# Nanobody design against a DUF1820 family protein

Target, a DUF1820 family protein from Pseudomonadota: MKIKPNLYRINYINQNQVYELYAKQIVTDSLLGFMSISGILFDLSEGVVIDPIEEQLKHEFKDVEVLHIPLAHVLKVEEVKHKKSCKIKPLKPNAVVTPLSNQPGPQQ

Starting nanobody: QVQLQESGGGLEQPGGSLRLSCATSGVNVTINVVGWYRQAPGKQRELVATFFSETLIYYADFVEGRFTISRDNAKNTVYLQMNGLRPEDTAVYYCHAVAQYEGDPGFYDYWGQGTQVTVSS

Predicted complex (target, then binder):
């Protein structure tokens, strides 16, 4: 029975960085070859402490209702109960996702 | 170091079934995203199915409900059950995984060597 989780935590490649975001909904059947996420969450800035990365991401995604991510760029999807701070991490030289590789063709 | 080993390919008749397996081996590693790709002669490699989580699975349109991806964490193995096979499904099938090691914040991807599936015409 059920259960869509309350919240998703997703890690994906954005250019040369890894973004860690939280979203309420993820689907894989809306746009072929893409993961579509919506309901992206950011902390309210009412507190005493401001997370600069959270504020940067809130600004970057301010008007985004749906984000489409190529499936090959998705590194991890977690179903979580509580939001934590969003993150931007460097893409390390040894941590490469290769959606397509050059392969020698089979012999004809 | 993670290693992916595919098995279960072979020759089948149209309408037949095959179950592909992708066994993972590695110390202190978690497999985050795992999927199956295929490459037919003269064609580019294409995504068949991806297992993101128990509630989030992707299938390419050409699968048309005939294939099912599943994961057995106890055996560190991912399966692709292929039913209703067609000649167009003839290809080398590759397992692909995104992994993380304990204590390492990086993400690493790995490919298997592939297993041949041939469906007679």
């Amino acid at each position: 029975m059920k259960i869509k989780p309350n919240l998703y935590r997703i890690n994906y490649i954005n250019q040369n960085q890894v973004y860690e975001l939280y979203a309420k909904q993820i689907v894989t059947d809306s746009l072929l070859g893409f993961m579509s996420i919506s309901g992206i969450l950011f902390d309210l800035s009412e507190g005493v402490v401001i997370d600069p990365i959270e504020e940067q991401l809130k600004h970057e995604f301010k008007d985004v209702e749906v984000l489409h991510i190529p499936l090959a760029h998705v590194l991890k999807v977690e179903e979580v109960k509580h939001k934590k701070s969003c993150k931007i991490k460097p893409l390390k030289p040894n941590a490469v996702v290769t959606p397509l590789s050059n392969q020698p063709g089979p012999q004809q | 170091q993670v290693q992916l080993q595919e098995s279960g390919g072979g020759l089948e008749q149209p309408g037949g079934s095959l179950r592909l397996s992708c066994a993972t081996s590695g110390v202190n590693v978690t497999i985050n995203v795992v999927g199956w790709y295929r490459q037919a002669p003269g064609k580019q490699r294409e995504l068949v199915a991806t297992f993101f989580s128990e509630t989030l699975i992707y299938y390419a349109d050409f699968v048309e409900g005939r294939f099912t991806i599943s994961r057995d964490n106890a055996k560190n193995t991912v399966y692709l059950q292929m039913n209703g096979l067609r000649p167009e499904d003839t290809a080398v099938y590759y397992c692909h995984a995104v992994a993380q090691y304990e204590g390492d914040p990086g993400f690493y991807d790995y490919w298997g060597q592939g297993t041949q599936v041939t469906v007679s015409s």

Structures and outcomes alike are computed, with each interface scored by a model and nothing measured in the lab. Residues are numbered sequentially along each chain, not by an antibody scheme.

The site combines the target's strand residues Ile26, Met35, Leu75, Lys76, Val77 and Glu79 with helical Leu71 and nearby loops. At the start, the binder's CDR2 covers a largely nonpolar patch around target Met35, Leu71 and Val77, and makes hydrogen bonds to target Thr28 and Glu79. CDR1 and CDR3 meet over target Leu75 and Lys76, and CDR3 also reaches the target's loop from Asn94 to Val97.

Trial 1. Phe107Trp and Tyr108Glu, both in CDR3, are together predicted to diminish binding sharply. In the starting design, Phe107 lies against target Asn11, Leu75 and Lys76, and Tyr108 against target Asn94 and Ala95. The variant cannot be placed reliably, so its contacts are unknown. The bulkier ring or the new negative charge could be responsible, and the pair is dropped.

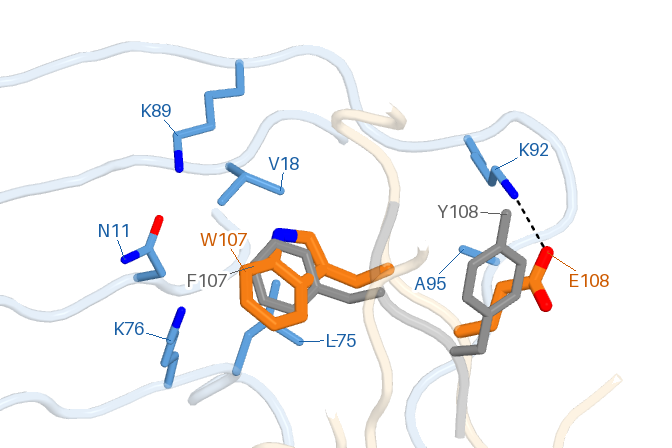
Phe107Trp and Tyr108Glu near target Asn11, Leu75, Lys76 and Ala95, with old side chains in gray, new ones in orange and target residues in blue. Each close-up shows one of several predicted models, with close polar atoms joined by dashes; the description keeps to bonds found in a majority of the models.

Trial 2. With Tyr58Leu in CDR2, predicted affinity falls. The tyrosine rests on target Leu32 and Leu71, whereas leucine keeps Leu71 and trades Leu32 for Thr28. The binder shifts, losing the backbone hydrogen bond from its Ile57 to target Thr28, along with packing by its Phe52 and Asp109. The ring may help hold CDR2 in position, and Tyr58 stays.

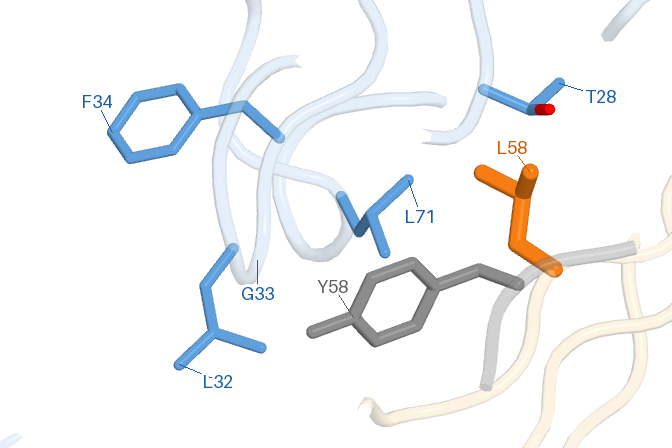
Tyr58Leu beside target Thr28, Leu32 and Leu71.

Trial 3. Phe52Val in CDR2 with Phe107His in CDR3 gives a large predicted loss, and neither is kept. Phe52 normally reaches across target Thr28, Met35, Leu71, Val74 and Val77. Valine would cover less of that patch, and histidine would put a smaller, more polar ring beside target Leu75. With no dependable model of the complex, the two effects cannot be separated.

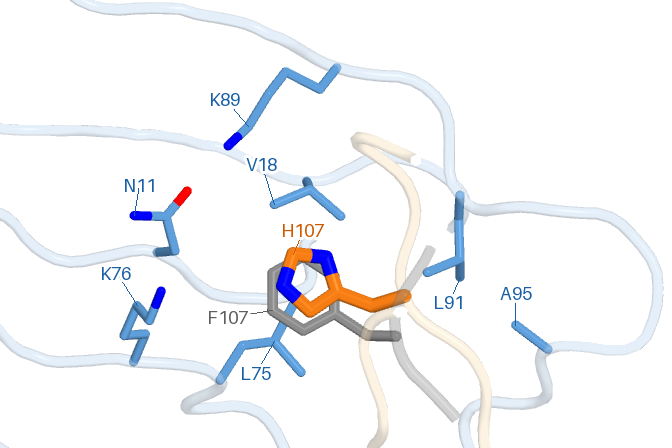
Phe107His near target Asn11, Leu75 and Lys76.

Trial 4. Phe52Trp leaves the score about level. Tryptophan keeps the contacts with target Met35, Leu71, Val74 and Val77 and gives up Thr28, while the binder's Leu56 picks up target Val77. The patch appears to accept a larger aromatic ring without rewarding it, so Phe52 remains.

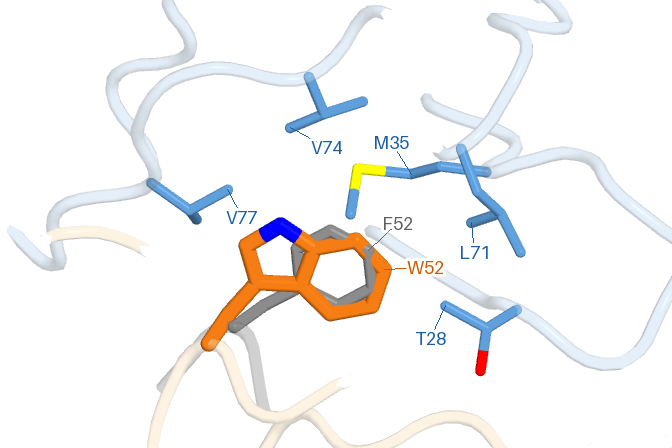
Phe52Trp among target Met35, Leu71, Val74 and Val77.

Trial 5. Val98Pro, in CDR3, is expected to make little difference. Proline touches target Leu75 as valine does, though the binder shifts. Its Asn32 gains a hydrogen bond to the backbone of target Val77, and its Val33 and Pro105 meet target Lys76 and Lys89. CDR3 meanwhile loses contacts with target Ala95 and Val97. Gains and losses may cancel, and the change is not adopted.

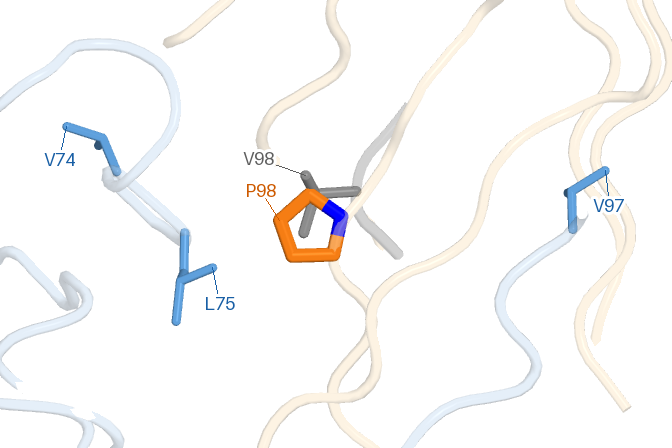
Val98Pro near target Val74, Leu75 and Val97.

Trial 6. Tyr58Met is inferior by the score and is set aside. Methionine lies against target Thr28, Phe34 and Leu71 but leaves Leu32. The binder's Phe107 gains target Val18, while its Phe52 contact and Ile57 backbone hydrogen bond with target Thr28 disappear, as in trial 2. Two aliphatic replacements disturb the same spot, suggesting that the shape of Tyr58 matters beyond its nonpolar surface.

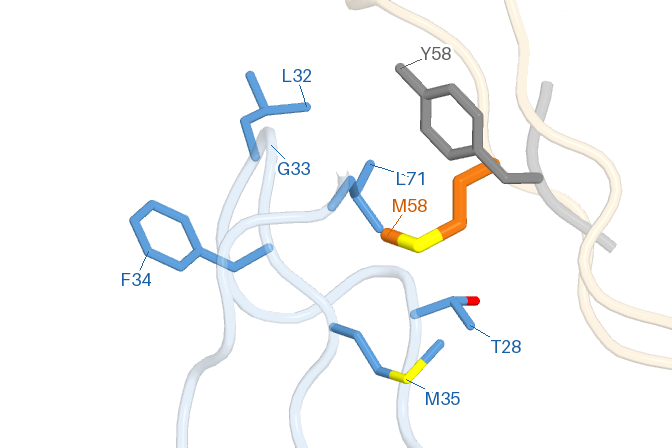
Tyr58Met beside target Thr28, Leu32, Phe34 and Leu71.

Trial 7. Val33Asp in CDR1 and Pro105Val in CDR3 are together expected to hurt badly. Val33 sits against target Leu75, while Pro105 only grazes target Lys92. The variant has no trustworthy placement. A carboxylate beside a leucine could be costly, but removing a proline could also alter the shape of CDR3. Both original residues stay.

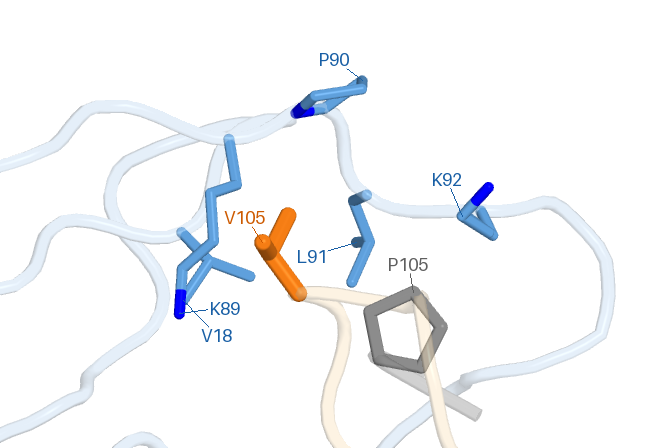
Pro105Val near target Lys89, Leu91 and Lys92, with the variant laid onto the earlier design's pose.

Trial 8. Phe107Gln makes predicted affinity fall steeply. The phenyl ring lies against target Asn11, Leu75 and Lys76, and with glutamine in its place the model finds no convincing complex. This single change shows how sensitive the position is. A flexible amide probably cannot replace the ring's broad, flat surface, so Phe107 is retained.

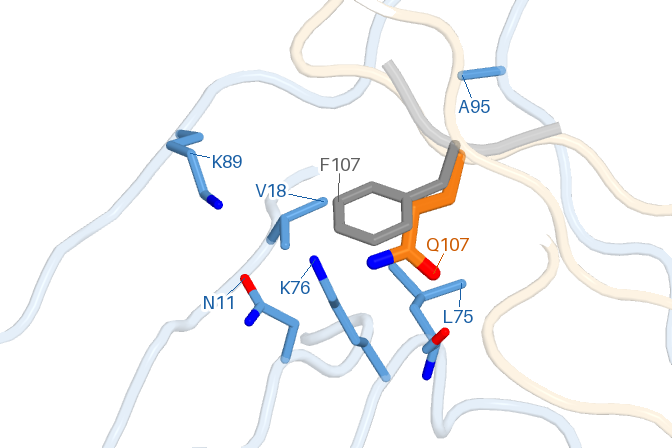
Phe107Gln near target Asn11, Leu75 and Lys76, with the variant overlaid on the earlier design's pose.

Trial 9. Tyr108Val is roughly neutral by the score. Tyrosine rests on target Asn94 and Ala95, while valine only brushes target Ala95 and Val96. Giving up that packing costs little, which suggests that this ring contributes much less than its neighbor at 107. The starting sequence is still the best design so far.

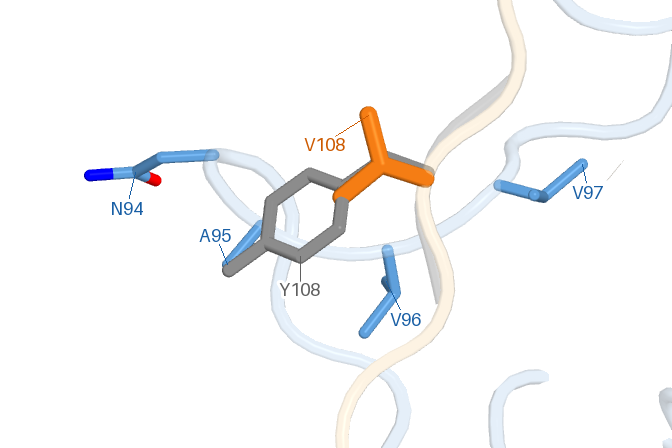
Tyr108Val beside target Asn94, Ala95 and Val96.

Trial 10. Tyr58Asn with Phe107Met is far inferior by the score. The pair removes one ring from target Leu32 and Leu71 and another from target Asn11, Leu75 and Lys76, and the resulting complex is too uncertain to read. Both positions are sensitive in earlier trials, so either change could contribute. Neither is carried forward.

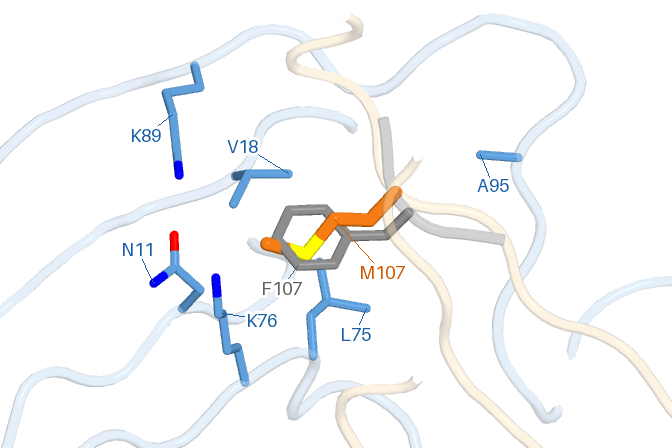
Phe107Met near target Asn11, Val18, Leu75 and Lys76.

Trial 11. His96Ala, at the base of CDR3, brings a large predicted loss and is discarded. The histidine has no persistent contact with the target, yet the alanine variant cannot be positioned with confidence. The contacts do not explain this. One possibility is that His96 supports the conformation of CDR3 from within the binder.

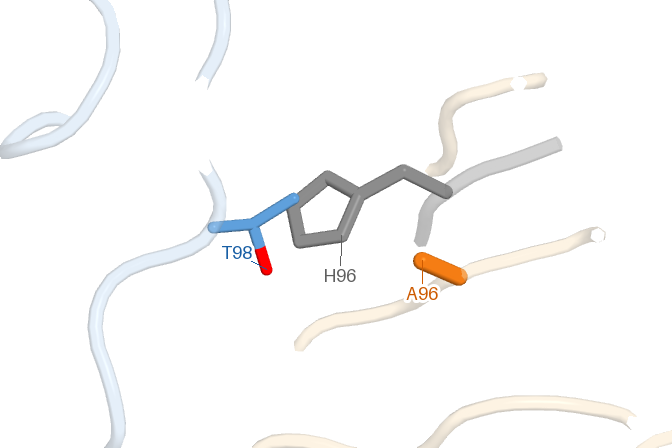
His96Ala with target Thr98.

Trial 12. Val98Ile is predicted to boost binding. Isoleucine meets target Leu75 just as valine does, with one more carbon to offer that nonpolar surface. The new contacts appear in CDR2, where Glu54 and Thr55 reach target Lys2, and Thr55 makes a hydrogen bond to target Tyr8. A fuller fit at Leu75 may settle the whole binder slightly differently. This becomes the best design so far.

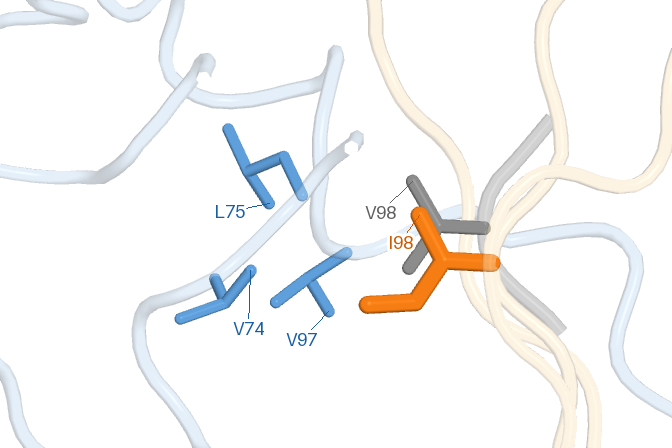
Val98Ile near target Val74, Leu75 and Val97.

Trial 13. Tyr110His, in CDR3, leaves predicted affinity essentially unchanged. Neither side chain holds a lasting contact with the target, which fits the outcome. Elsewhere, the binder's Glu54 exchanges packing against target Lys2 for a backbone hydrogen bond to it. The design keeps Ile98 and Tyr110.

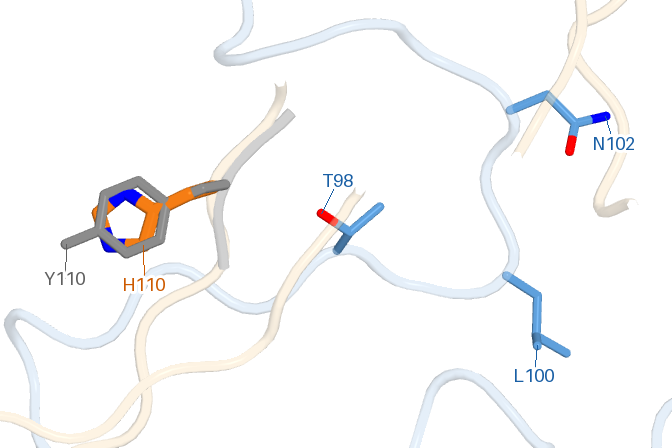
Tyr110His near target Thr98, Leu100 and Asn102.

Trial 14. Phe107Met, now on its own, is predicted to diminish binding severely. In the best design so far, Phe107 lies against target Asn11, Leu75 and Lys76 and shares a backbone-to-backbone hydrogen bond with target Val96. Methionine yields no reliable arrangement and is not kept. Since both glutamine and this nonpolar chain are disfavored, the site seems to need a ring's shape as well as hydrophobic character.

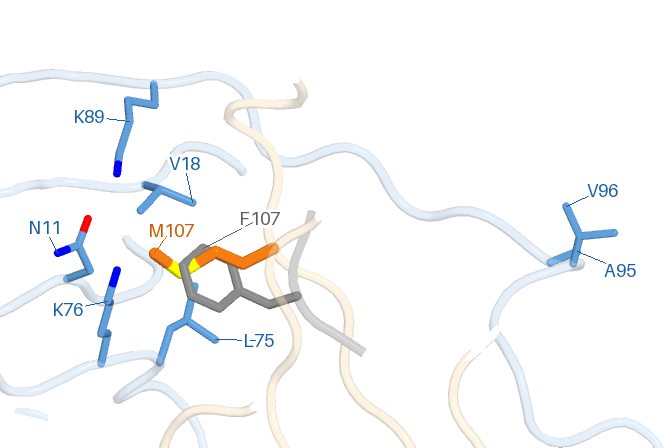
Phe107Met near target Asn11, Leu75, Lys76 and Val96.

Trial 15. With Phe107Tyr, predicted affinity rises. The ring stays on target Leu75, trades packing at Asn11 and Lys76 for Val18, and forms hydrogen bonds to target Asn11 and Lys89. The binder's Thr55 loses its contact with target Lys2, and its Tyr94 leaves target Pro104. Tyrosine probably suits this spot because it preserves the six-membered ring while offering a hydroxyl to polar neighbors. Tyr107 joins Ile98 in the best design so far.

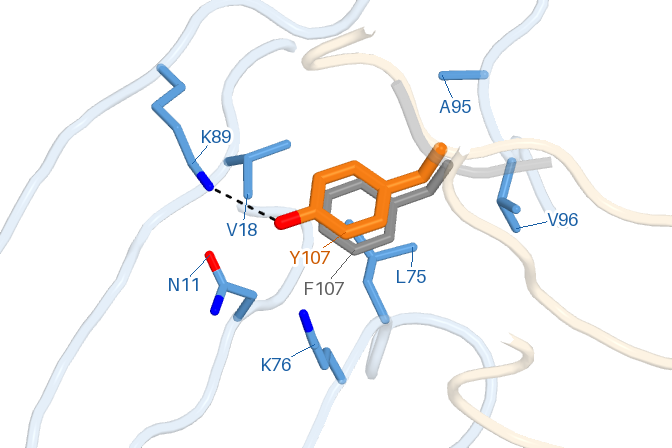
Phe107Tyr among target Asn11, Val18, Leu75 and Lys89.

Trial 16. Ile57Ser in CDR2 and Asp109His in CDR3 are together superior by the score, and both are carried forward. Serine keeps the hydrogen bond to target Thr28, which uses the backbone. Histidine rests against target Asn94, where aspartate only skims target Val96. The binder's Thr55 regains target Lys2, while its Phe52 leaves target Thr28 and its Gln100 loses a hydrogen bond to target Lys76. The new packing at 109 may help, but neither change is tested alone.

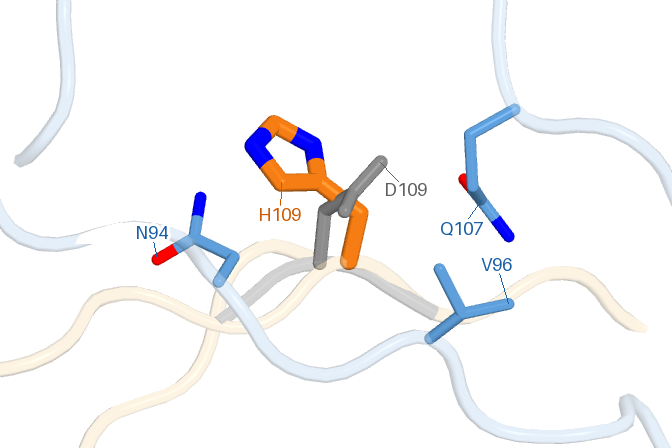
Asp109His near target Asn94 and Val96.

Trial 17. Phe52Arg is expected to hurt greatly. The phenylalanine covers target Met35, Leu71, Val74 and Val77, all nonpolar, and the arginine variant has no credible binding position. Burying a charge there would likely cost hydration with no partner to compensate. That reading fits the tolerance of tryptophan in trial 4, and Phe52 stays.

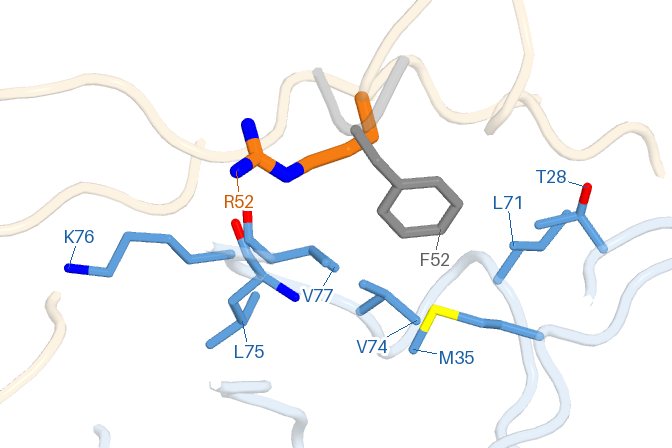
Phe52Arg near target Met35, Leu71, Val74 and Val77.

Trial 18. Ser53Thr, in CDR2, produces no clear predicted gain or loss. Both residues touch target Glu79 and form a hydrogen bond with it. Threonine also reaches target Val77, but the binder's Leu56 loses target Met35 and Val77. The shared hydroxyl seems to preserve the useful interaction, and Ser53 is retained.

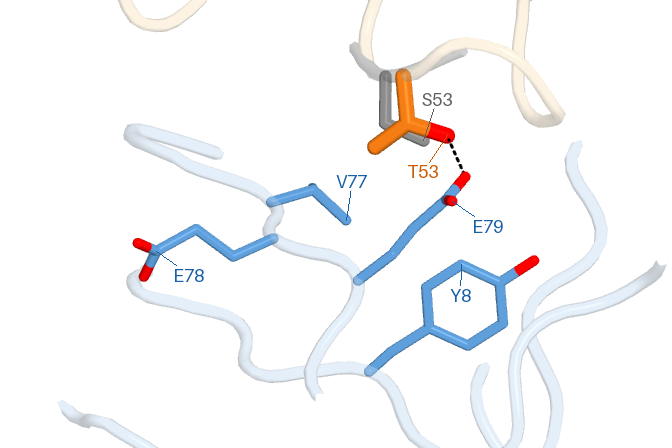
Ser53Thr beside target Val77 and Glu79.

The overall best design comes from trial 16 and carries Ile57Ser, Val98Ile, Phe107Tyr and Asp109His. It is far superior to the start by the score, and its interface is predicted with confidence.

Final nanobody: QVQLQESGGGLEQPGGSLRLSCATSGVNVTINVVGWYRQAPGKQRELVATFFSETLSYYADFVEGRFTISRDNAKNTVYLQMNGLRPEDTAVYYCHAIAQYEGDPGYYHYWGQGTQVTVSS

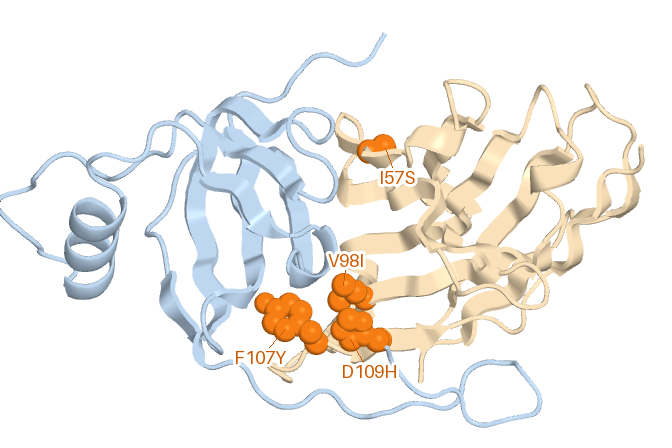
The whole final complex, with the target in pale blue, the binder in pale orange and the side chains that differ from the start as orange spheres.

Against this target, the predictions favor aromatic rings at three binder positions. Position 52 needs a large nonpolar face for target Met35, Leu71, Val74 and Val77, with phenylalanine and tryptophan about equal. Position 58, beside target Thr28 and Leu71, prefers tyrosine to leucine or methionine. Position 107 does best with tyrosine, which in the final model lies on target Val18 and Leu75 and makes a hydrogen bond to target Lys89.

Around these rings, the predictions favor isoleucine at binder position 98 against target Leu75, and Ser57 with His109 as a pair. The final model also uses the binder's Ser53 and Thr55 for hydrogen bonds to target Glu79, and the backbone at 57 for one to target Thr28. Binder positions 108 and 110 look more permissive, tolerating valine and histidine respectively.

The changes to avoid, by these predictions, are arginine at binder position 52, an aliphatic chain at 58, glutamine or methionine at 107, and the pairing of Asp33 with Val105. The binder's His96 is also worth keeping, since trimming it to alanine brings a large predicted loss even though it has no lasting contact with the target.